Mutating a nanobody against a DUF5666 domain-containing protein

The target was a DUF5666 domain-containing protein from a marine sediment metagenome.

Target sequence: MGAIRKSVTKSITAENVFTDLIQVDKGDTGSISVSGTFVATVTLQRRLDGANWRDIESYTAQTEKDFEVGEGSEIRLGVKTGDYTSGTVEARLGI

Starting nanobody (numbered sequentially, not by an antibody scheme): DVQLVESGGGLVHPGGSLRLSCAASGRTSSIYAMGWFRQAPGKDREFVAAINRDLGIKYYADSVQGRFTISRDNDKNSVYLQMNSLKPEDTAVYYCAALEKPGSYYDEEVYDYWGRGTQVTVSS

Predicted starting complex, target first:
């Protein structure tokens, strides 16, 4: 299933900072990119109910991963409160 | 409880292919990720591949990268391992496993549920 290519990005230098959310549908494929020089835990989150974000995956180093959506939802990538130490995280989600 | 049942093992010549399946039943809504480990005779069980349920993010051991493909079908609570370009060193019992909490996919100790295994033999 192909969709029009979309992406959200964020340069992160503080805790509690995330990309804008991106709406995904079942069967969408996309990519996750975490790059830059940083000491932080970068967390991929998903929201089904328009309110409550759930942690899906976390990364502590540069990472490139593909994904395939199992259920329509909203996703974002960022650094939670308490998870930032130093540097700049370059976060990107694309579908 | 979660039950895992593997299938699809068998005997195949080097260079051949097999597709393993693992069906989960029981409290499957609690599953965070599923994966495959393998154990050759006289060796420790080793990680092969894993896929998380919600976003299908895939992880592979270096030894199988590019030859094996993990996939899932959430509607059937199942995961699959497509094994191509099989080598004699891939001979092992392959175990399906599932975990309920985020953790290191490579670490067998974080997996909460295990199948009984299915034999894969790669021989001339």
């Amino acid at each position: 299933m192909g969709a029009i290519r979309k992406s959200v990005t964020k340069s992160i230098t503080a805790e509690n900072v995330f990309t804008d959310l991106i709406q995904v549908d079942k069967g969408d494929t996309g990519s996750i990119s975490v790059s830059g020089t940083f000491v932080a835990t970068v967390t991929l989150q998903r929201r089904l109910d328009g309110a409550n974000w759930r942690d899906i995956e976390s990364y502590t180093a540069q990472t490139e991963k593909d994904f395939e959506v199992g259920e329509g939802s909203e996703i974002r990538l960022g650094v939670k409160t308490g998870d930032y130490t130093s540097g700049t995280v370059e976060a990107r989600l694309g579908i | 409880d979660v039950q895992l049942v593997e299938s699809g093992g068998g005997l195949v010549h080097p260079g051949g292919s097999l597709r393993l399946s693992c069906a989960a039943s029981g409290r499957t809504s609690s599953i965070y990720a599923m994966g495959w480990f393998r154990q050759a005779p006289g060796k420790d069980r080793e990680f092969v591949a894993a896929i998380n349920r919600d976003l299908g993010i895939k992880y592979y051991a270096d030894s199988v990268q590019g030859r094996f493909t993990i996939s899932r079908d959430n509607d059937k609570n199942s995961v699959y391992l497509q094994m191509n370009s099989l080598k004699p060193e891939d001979t092992a019992v392959y175990y399906c496993a599932a975990l309920e909490k985020p953790g290191s996919y490579y670490d067998e100790e974080v997996y909460d549920y295990w199948g009984r295994g299915t034999q894969v033999t790669v021989s001339s």

Every structure and binding outcome described here was predicted by computer, and none was measured in an assay.

1. The first round combined p.Tyr32Asn in CDR1 with p.Leu55Phe in CDR2. Tyr32 had rested against target Ile56 and hydrogen-bonded to its backbone, while Leu55 had touched target Leu44, Phe67 and Val69. Predicted affinity was higher, and this variant became the parent, the design on which further mutations were made. Asn32 had no stable contact, but Phe55 lay against target Arg46, Ile56, Phe67, Val69 and Ile75 and kept the backbone bond to target Glu68. The larger ring probably filled this mostly hydrophobic patch better, though the round did not separate the two mutations.

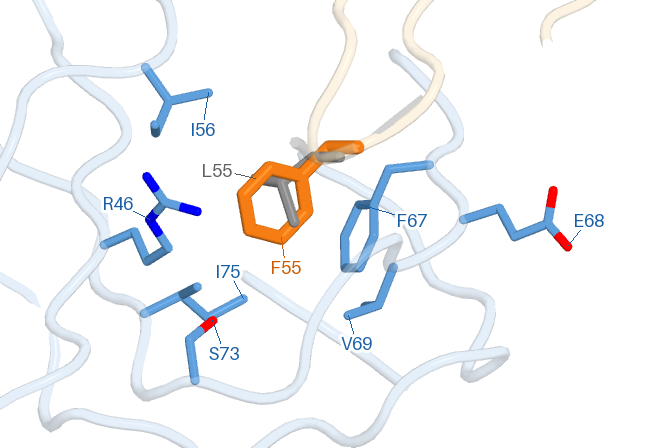
The p.Leu55Phe site, with the old side chain in gray, the new one in orange, and target residues including Arg46, Phe67, Val69 and Ile75 in blue. Throughout, dashed lines are the polar contacts of just the one model drawn; the description keeps to bonds found in a majority of the models.

2. Next came p.Asp54Tyr and p.Tyr59Asp, both in CDR2. Asp54 had formed a salt bridge with target Arg46, and the binder's Tyr59 had hydrogen-bonded to target Glu57 and leaned on target Lys65. The pair lowered predicted affinity and was dropped. Tyr54 still engaged target Arg46, but Asp59 found no lasting partner, and binder Asn52 lost its bond to target Glu57. Placing a carboxylate near that glutamate was a plausible cause.

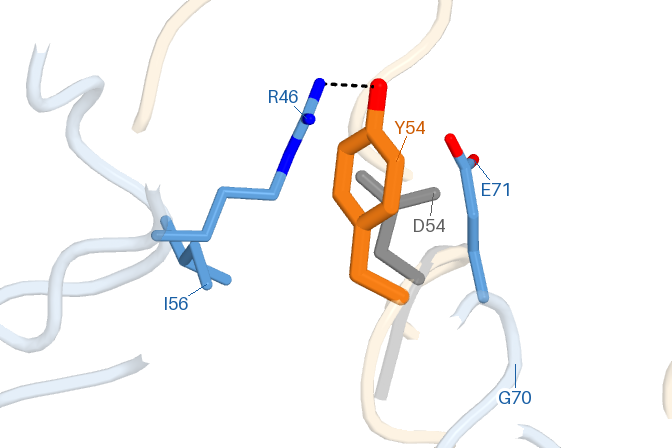
The p.Asp54Tyr site with target Arg46, Gly70 and Glu71.

3. This round introduced p.Ser29Pro in CDR1, plus p.Ser104Pro and p.Tyr105Ser in CDR3. Of the old residues, only Tyr105 had held a steady contact, touching and hydrogen-bonding to target Glu57. Predicted affinity rose, and all three were carried forward. Pro29 and Pro104 only grazed the target and Ser105 made no stable contact, but binder Gly103 gained a backbone-to-backbone hydrogen bond with target Ile56. A reshaped CDR3 may have fitted that strand well enough to offset losing the tyrosine.

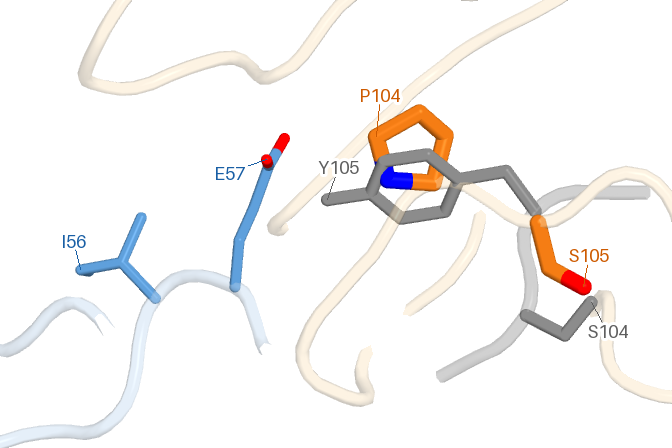
Mutations p.Tyr105Ser and p.Ser104Pro with target Ile56 and Glu57.

4. The CDR2 mutations p.Asp54Gly and p.Phe55Arg were joined by p.Pro102Ala in CDR3. Asp54 had paired with target Arg46, Phe55 had occupied the hydrophobic patch, and Pro102 had touched target Asp55. Predicted affinity was far lower, so the parent stayed. No reliable binding arrangement emerged from which to read new contacts. Putting a positive charge into a nonpolar site beside target Arg46 seemed the likeliest problem, although either other mutation could have contributed.

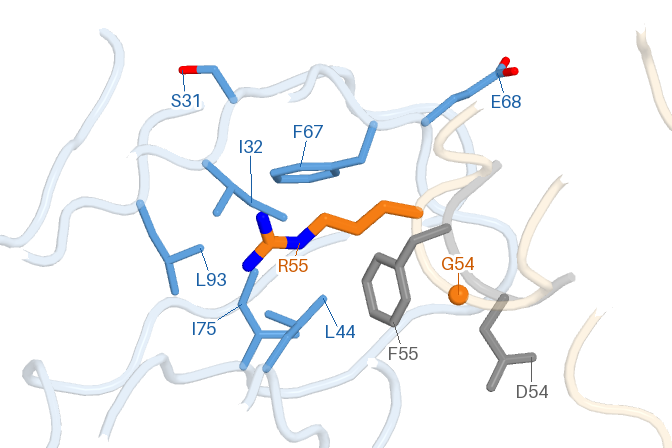
Mutations p.Phe55Arg and p.Asp54Gly, laid onto the parent's pose, with target Ile32, Leu44, Phe67 and Ile75.

5. Here p.Asn52Val in CDR2 was paired with p.Gly103Lys in CDR3. Asn52 had sat against target Glu57, and Gly103 had bonded to the backbone of target Ile56. The variant was set aside with lower predicted affinity. Val52 had no steady contact, and Lys103 merely brushed target Glu57. CDR2 also rearranged its backbone bonds, and binder Ile57 lost contact with target Phe67. A side chain at 103 may have hindered close approach to the strand, but valine's share was unknown.

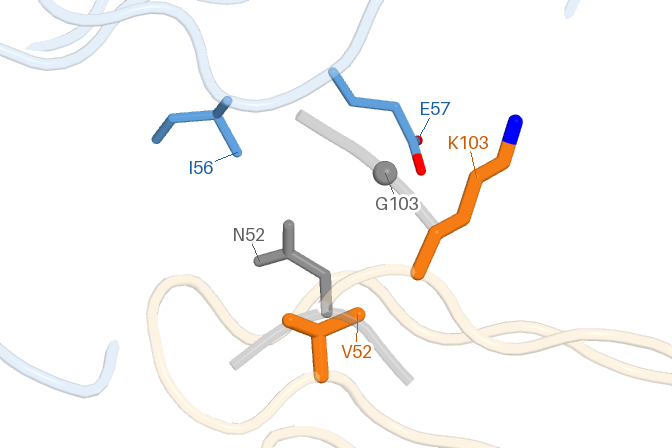
Mutations p.Gly103Lys and p.Asn52Val with target Ile56 and Glu57.

6. The next pair was p.Tyr59Gln in CDR2 and p.Pro104Leu in CDR3. The binder's Tyr59 had hydrogen-bonded to target Glu57 and lain against both it and target Lys65, whereas Pro104 had hardly reached that glutamate. Predicted affinity fell, leaving the parent unchanged. Leu104 gained packing and a backbone hydrogen bond with target Glu57, but Gln59 only skimmed target Lys65. Losing the ring's contacts at 59 probably outweighed anything the leucine added.

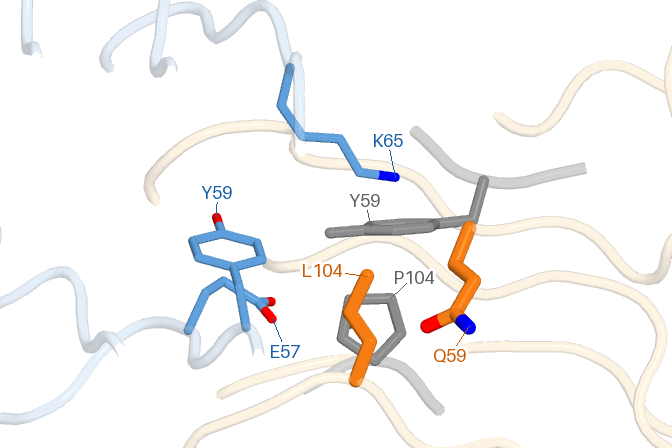
Mutations p.Tyr59Gln and p.Pro104Leu with the target's Glu57, Tyr59 and Lys65.

7. This round combined p.Gly56Ala in CDR2 with p.Gly103Ser and p.Glu109Ser in CDR3. Gly56 had lightly touched target Glu68, Gly103 had bonded to target Ile56, and Glu109 had lacked a regular partner. Predicted affinity dropped sharply, and none was kept. The variant could not be placed on the target with confidence. Glycine allows tight approaches and backbone angles that other residues resist, so replacing either one might have distorted a binding loop.

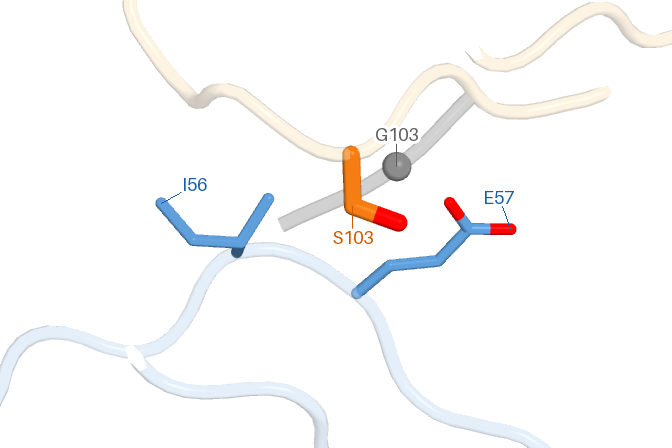
The p.Gly103Ser site with target Ile56 and Glu57.

8. A single mutation, p.Gly103Arg, replaced the CDR3 glycine whose backbone had paired with target Ile56. It gave far lower predicted affinity and was discarded. Arg103 bonded to the backbone of target Ser58 instead, while in CDR2, Phe55 lost target Leu44 and Ile57 lost target Phe67. This time the cost belonged to position 103 alone, suggesting that making room for a side chain there disturbed the wider interface.

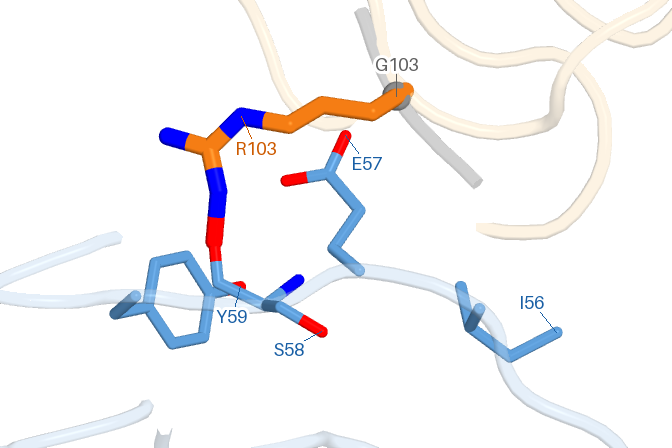
The p.Gly103Arg site with target Ile56, Glu57 and Ser58.

9. Then p.Tyr59His was tried with p.Pro104Leu. In the parent, binder Tyr59 had contacted target Glu57 and Lys65, and Pro104 had grazed the same glutamate. Predicted affinity came out higher, making this the new parent. His59 kept the hydrogen bond and packing with target Glu57, and Leu104 settled against that residue too. The variant differed from round 6 only at 59, so histidine was favored over glutamine, probably because it preserved a flat ring bearing a hydrogen-bond donor.

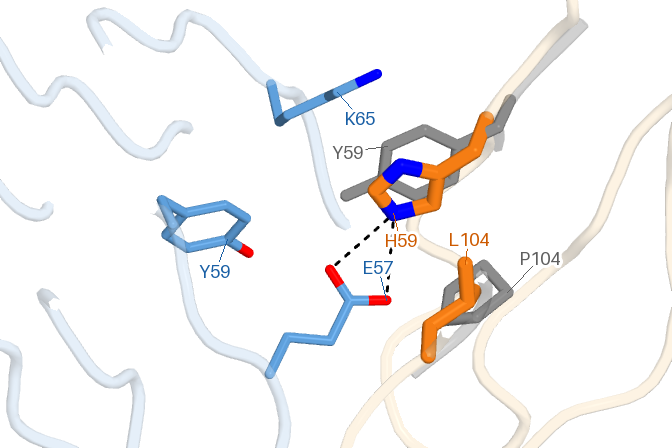
Mutations p.Tyr59His and p.Pro104Leu with the target's Glu57, Tyr59 and Lys65.

10. At the base of CDR3, p.Leu99Gly removed a side chain that had made no steady target contact. The mutation raised predicted affinity and was retained. Gly99 made no contact either, but binder Asn32 gained a bond to the backbone of target Ile56, and binder Ile57 reached target Ile32. Framework Arg72 let go of target Glu68, and Gly103 lost its bond to target Ile56, pairing with target Ser58 in the new parent. The benefit looked indirect, perhaps from letting CDR3 settle differently.

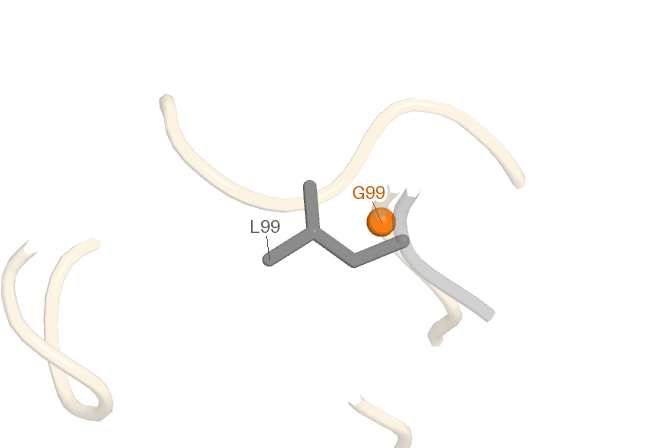
The p.Leu99Gly site, with no target residue close enough to draw.

11. Farther along CDR3, p.Glu109Ser and p.Val110Glu changed two residues without stable target contacts. Lower predicted affinity left the parent in place. Neither new residue engaged the target, yet binder Leu104 lost its packing against the target's Tyr59 and Thr60. These positions may have helped support the loop's shape, though the contacts did not show how.

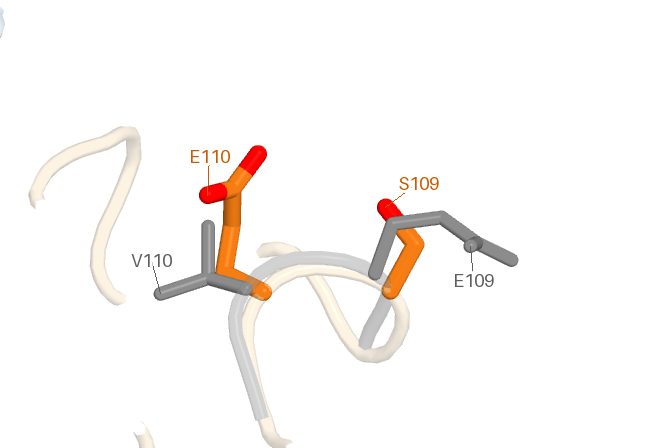
Mutations p.Glu109Ser and p.Val110Glu, with no target residue near enough to draw.

12. In CDR1, p.Asn32Asp replaced the amide that had hydrogen-bonded to the backbone of target Ile56. Predicted affinity was much lower, and asparagine stayed. Asp32 formed a salt bridge with target Arg54 but gave up the backbone bond. Aspartate has nearly the same shape as asparagine, but its side chain cannot donate a hydrogen bond and is costlier to remove from water, which may explain why the new charge pair did not compensate.

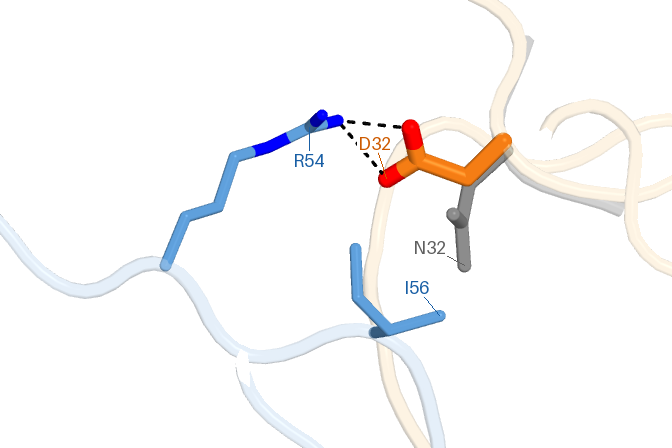
The p.Asn32Asp site with target Arg54 and Ile56.

13. This round made p.Phe55Met and p.Leu104Tyr. Phe55 had touched target Arg46 and the hydrophobic patch, while Leu104 had lain along the target's Ser58, Tyr59 and Thr60. Together they reduced predicted affinity and were not adopted. Met55 kept the hydrophobic neighbors but lost target Arg46. Tyr104 kept leucine's partners, although binder Gly103 lost its bond to target Ser58 and binder His59 parted from target Tyr59. Either the missing ring at 55 or the extra bulk at 104 could have been responsible.

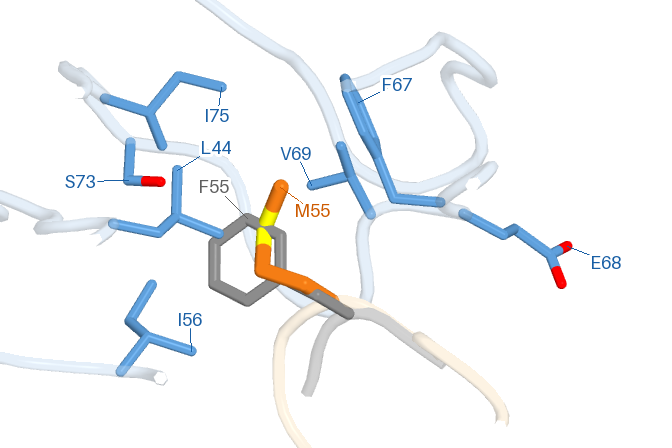
The p.Phe55Met site with target Ile56, Phe67, Val69 and Ile75.

14. Next, p.Pro102Gly replaced the CDR3 proline that had rested on target Asp55 and Ile56. Predicted affinity was higher, and the variant took over as parent. Gly102 made only glancing contact with target Asp55, Ile56 and Glu57, so the contacts did not explain the gain. A more flexible backbone might have let the neighboring Gly103 and Leu104 sit with less strain.

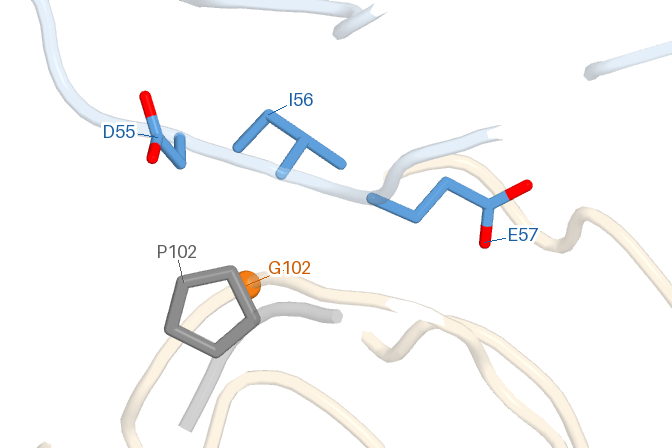
The p.Pro102Gly site with target Asp55, Ile56 and Glu57.

15. The reversion p.Gly102Pro came with p.Gly103Ser. Gly102 had skimmed the target strand, and Gly103 had shared a backbone hydrogen bond with target Ser58. A large fall in predicted affinity meant both glycines remained. Pro102 regained its earlier packing, but Ser103 had no stable contact, and binder His59 and Leu104 each lost some packing. The fall exceeded the gain of round 14, pointing to an added cost from serine, in line with every other replacement of Gly103.

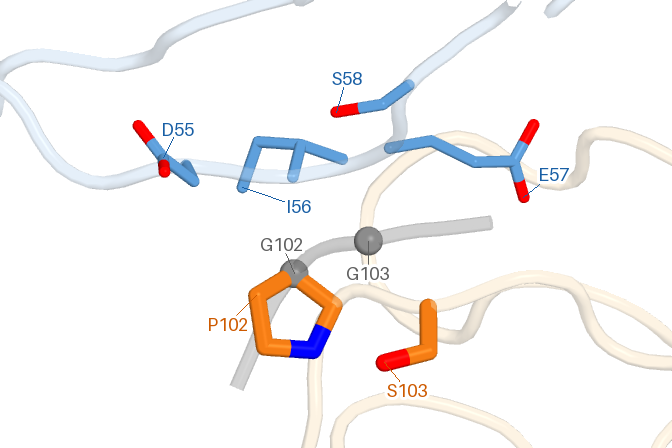
Mutations p.Gly102Pro and p.Gly103Ser with target Asp55, Ile56, Glu57 and Ser58.

16. Back in CDR2, p.Asp54Ala removed a carboxylate that had formed a salt bridge with target Arg46 while sitting near target Glu71. Predicted affinity was essentially unchanged, and the parent kept its aspartate. Ala54 retained only the backbone bond to target Gly70. Attraction to the arginine and repulsion from the glutamate may have roughly canceled, leaving the side chain with little net value.

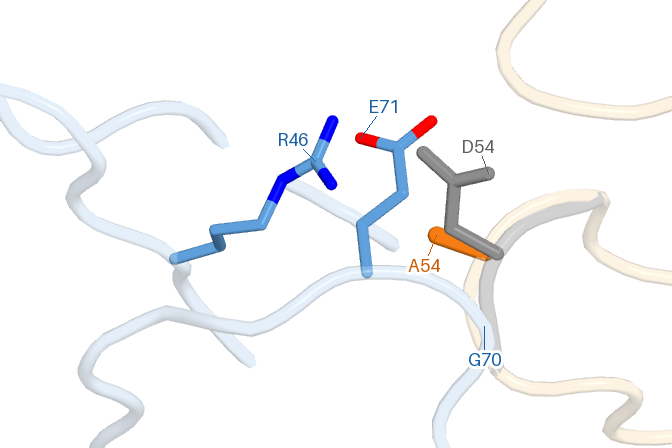
The p.Asp54Ala site with target Arg46, Gly70 and Glu71.

17. The mutation p.Ile57Trp enlarged a CDR2 residue that had nestled among target Ile32, Glu57, Lys65 and Phe67. Predicted affinity was far lower, so isoleucine was retained. Trp57 kept those neighbors, reached target Leu44 and bonded to the backbone of target Asp66. However, binder Phe55 traded target Arg46 and Val69 for Leu44, and binder Lys58 lost its backbone bond to target Lys65. The bulky indole probably gained its contacts by displacing the rest of the loop.

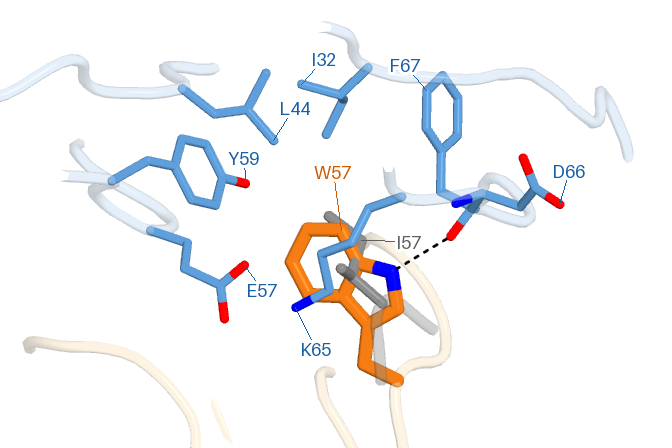
The p.Ile57Trp site with target Ile32, Leu44, Lys65, Asp66 and Phe67.

18. With p.Asn32Tyr, the starting residue returned to the CDR1 position where asparagine had bonded to the backbone of target Ile56. Predicted affinity went down, and the parent stood. Tyr32 lay against target Arg54 and Ile56 and hydrogen-bonded to the arginine, but lacked the backbone bond it had made in the starting design. As in round 12, engaging target Arg54 appeared to be a poor substitute for that bond.

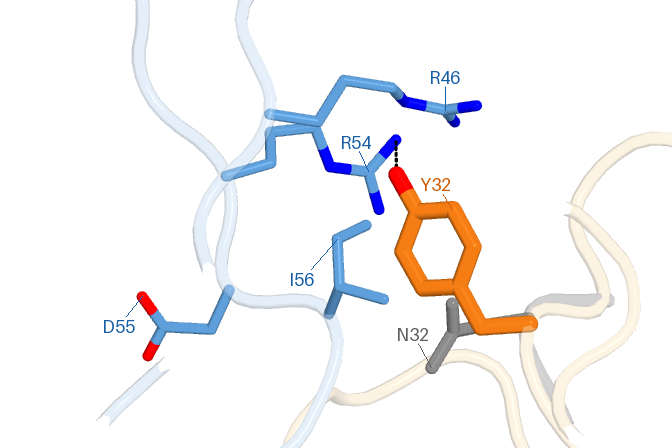
The p.Asn32Tyr site with target Arg54, Asp55 and Ile56.

The best design overall came from round 14 and carried p.Ser29Pro, p.Tyr32Asn, p.Leu55Phe, p.Tyr59His, p.Leu99Gly, p.Pro102Gly, p.Ser104Leu and p.Tyr105Ser. Its predicted affinity was far higher than the starting nanobody's, and its interface was modeled with confidence.

Final sequence: DVQLVESGGGLVHPGGSLRLSCAASGRTPSINAMGWFRQAPGKDREFVAAINRDFGIKHYADSVQGRFTISRDNDKNSVYLQMNSLKPEDTAVYYCAAGEKGGLSYDEEVYDYWGRGTQVTVSS

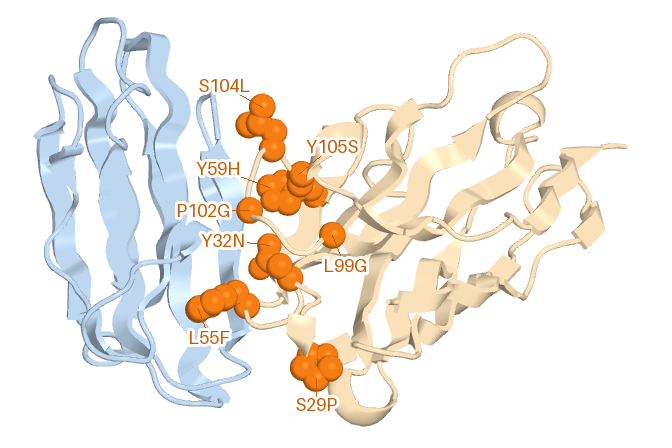
The whole final complex, with the target in pale blue, the binder in pale orange, and side chains that differ from the start as orange spheres.

Against this target, the predictions favored a binder that combined hydrophobic packing with hydrogen bonds to the target's backbone. In CDR2, that meant an aromatic Phe55 on the patch around target Phe67, Val69 and Ile75, a moderately sized hydrophobic Ile57, and a ring at 59, such as histidine, able to hydrogen-bond to target Glu57. The backbones of binder residues 54, 55 and 58 added bonds to target Gly70, Glu68 and Lys65, while the salt bridge from Asp54 appeared dispensable. CDR1 did best with a neutral Asn32 bonded to the backbone of target Ile56. CDR3 did best with glycines at 99, 102 and especially 103, and with Leu104 lying along the target's Ser58, Tyr59 and Thr60.

The predictions argued against a side chain at binder position 103, tryptophan at 57, and aspartate or tyrosine at 32. Arginine or methionine at 55 and aspartate or glutamine at 59 also looked unfavorable, though each was tried only alongside other mutations. Extra side-chain contacts generally did not raise predicted affinity when they came at the expense of the existing backbone bonds.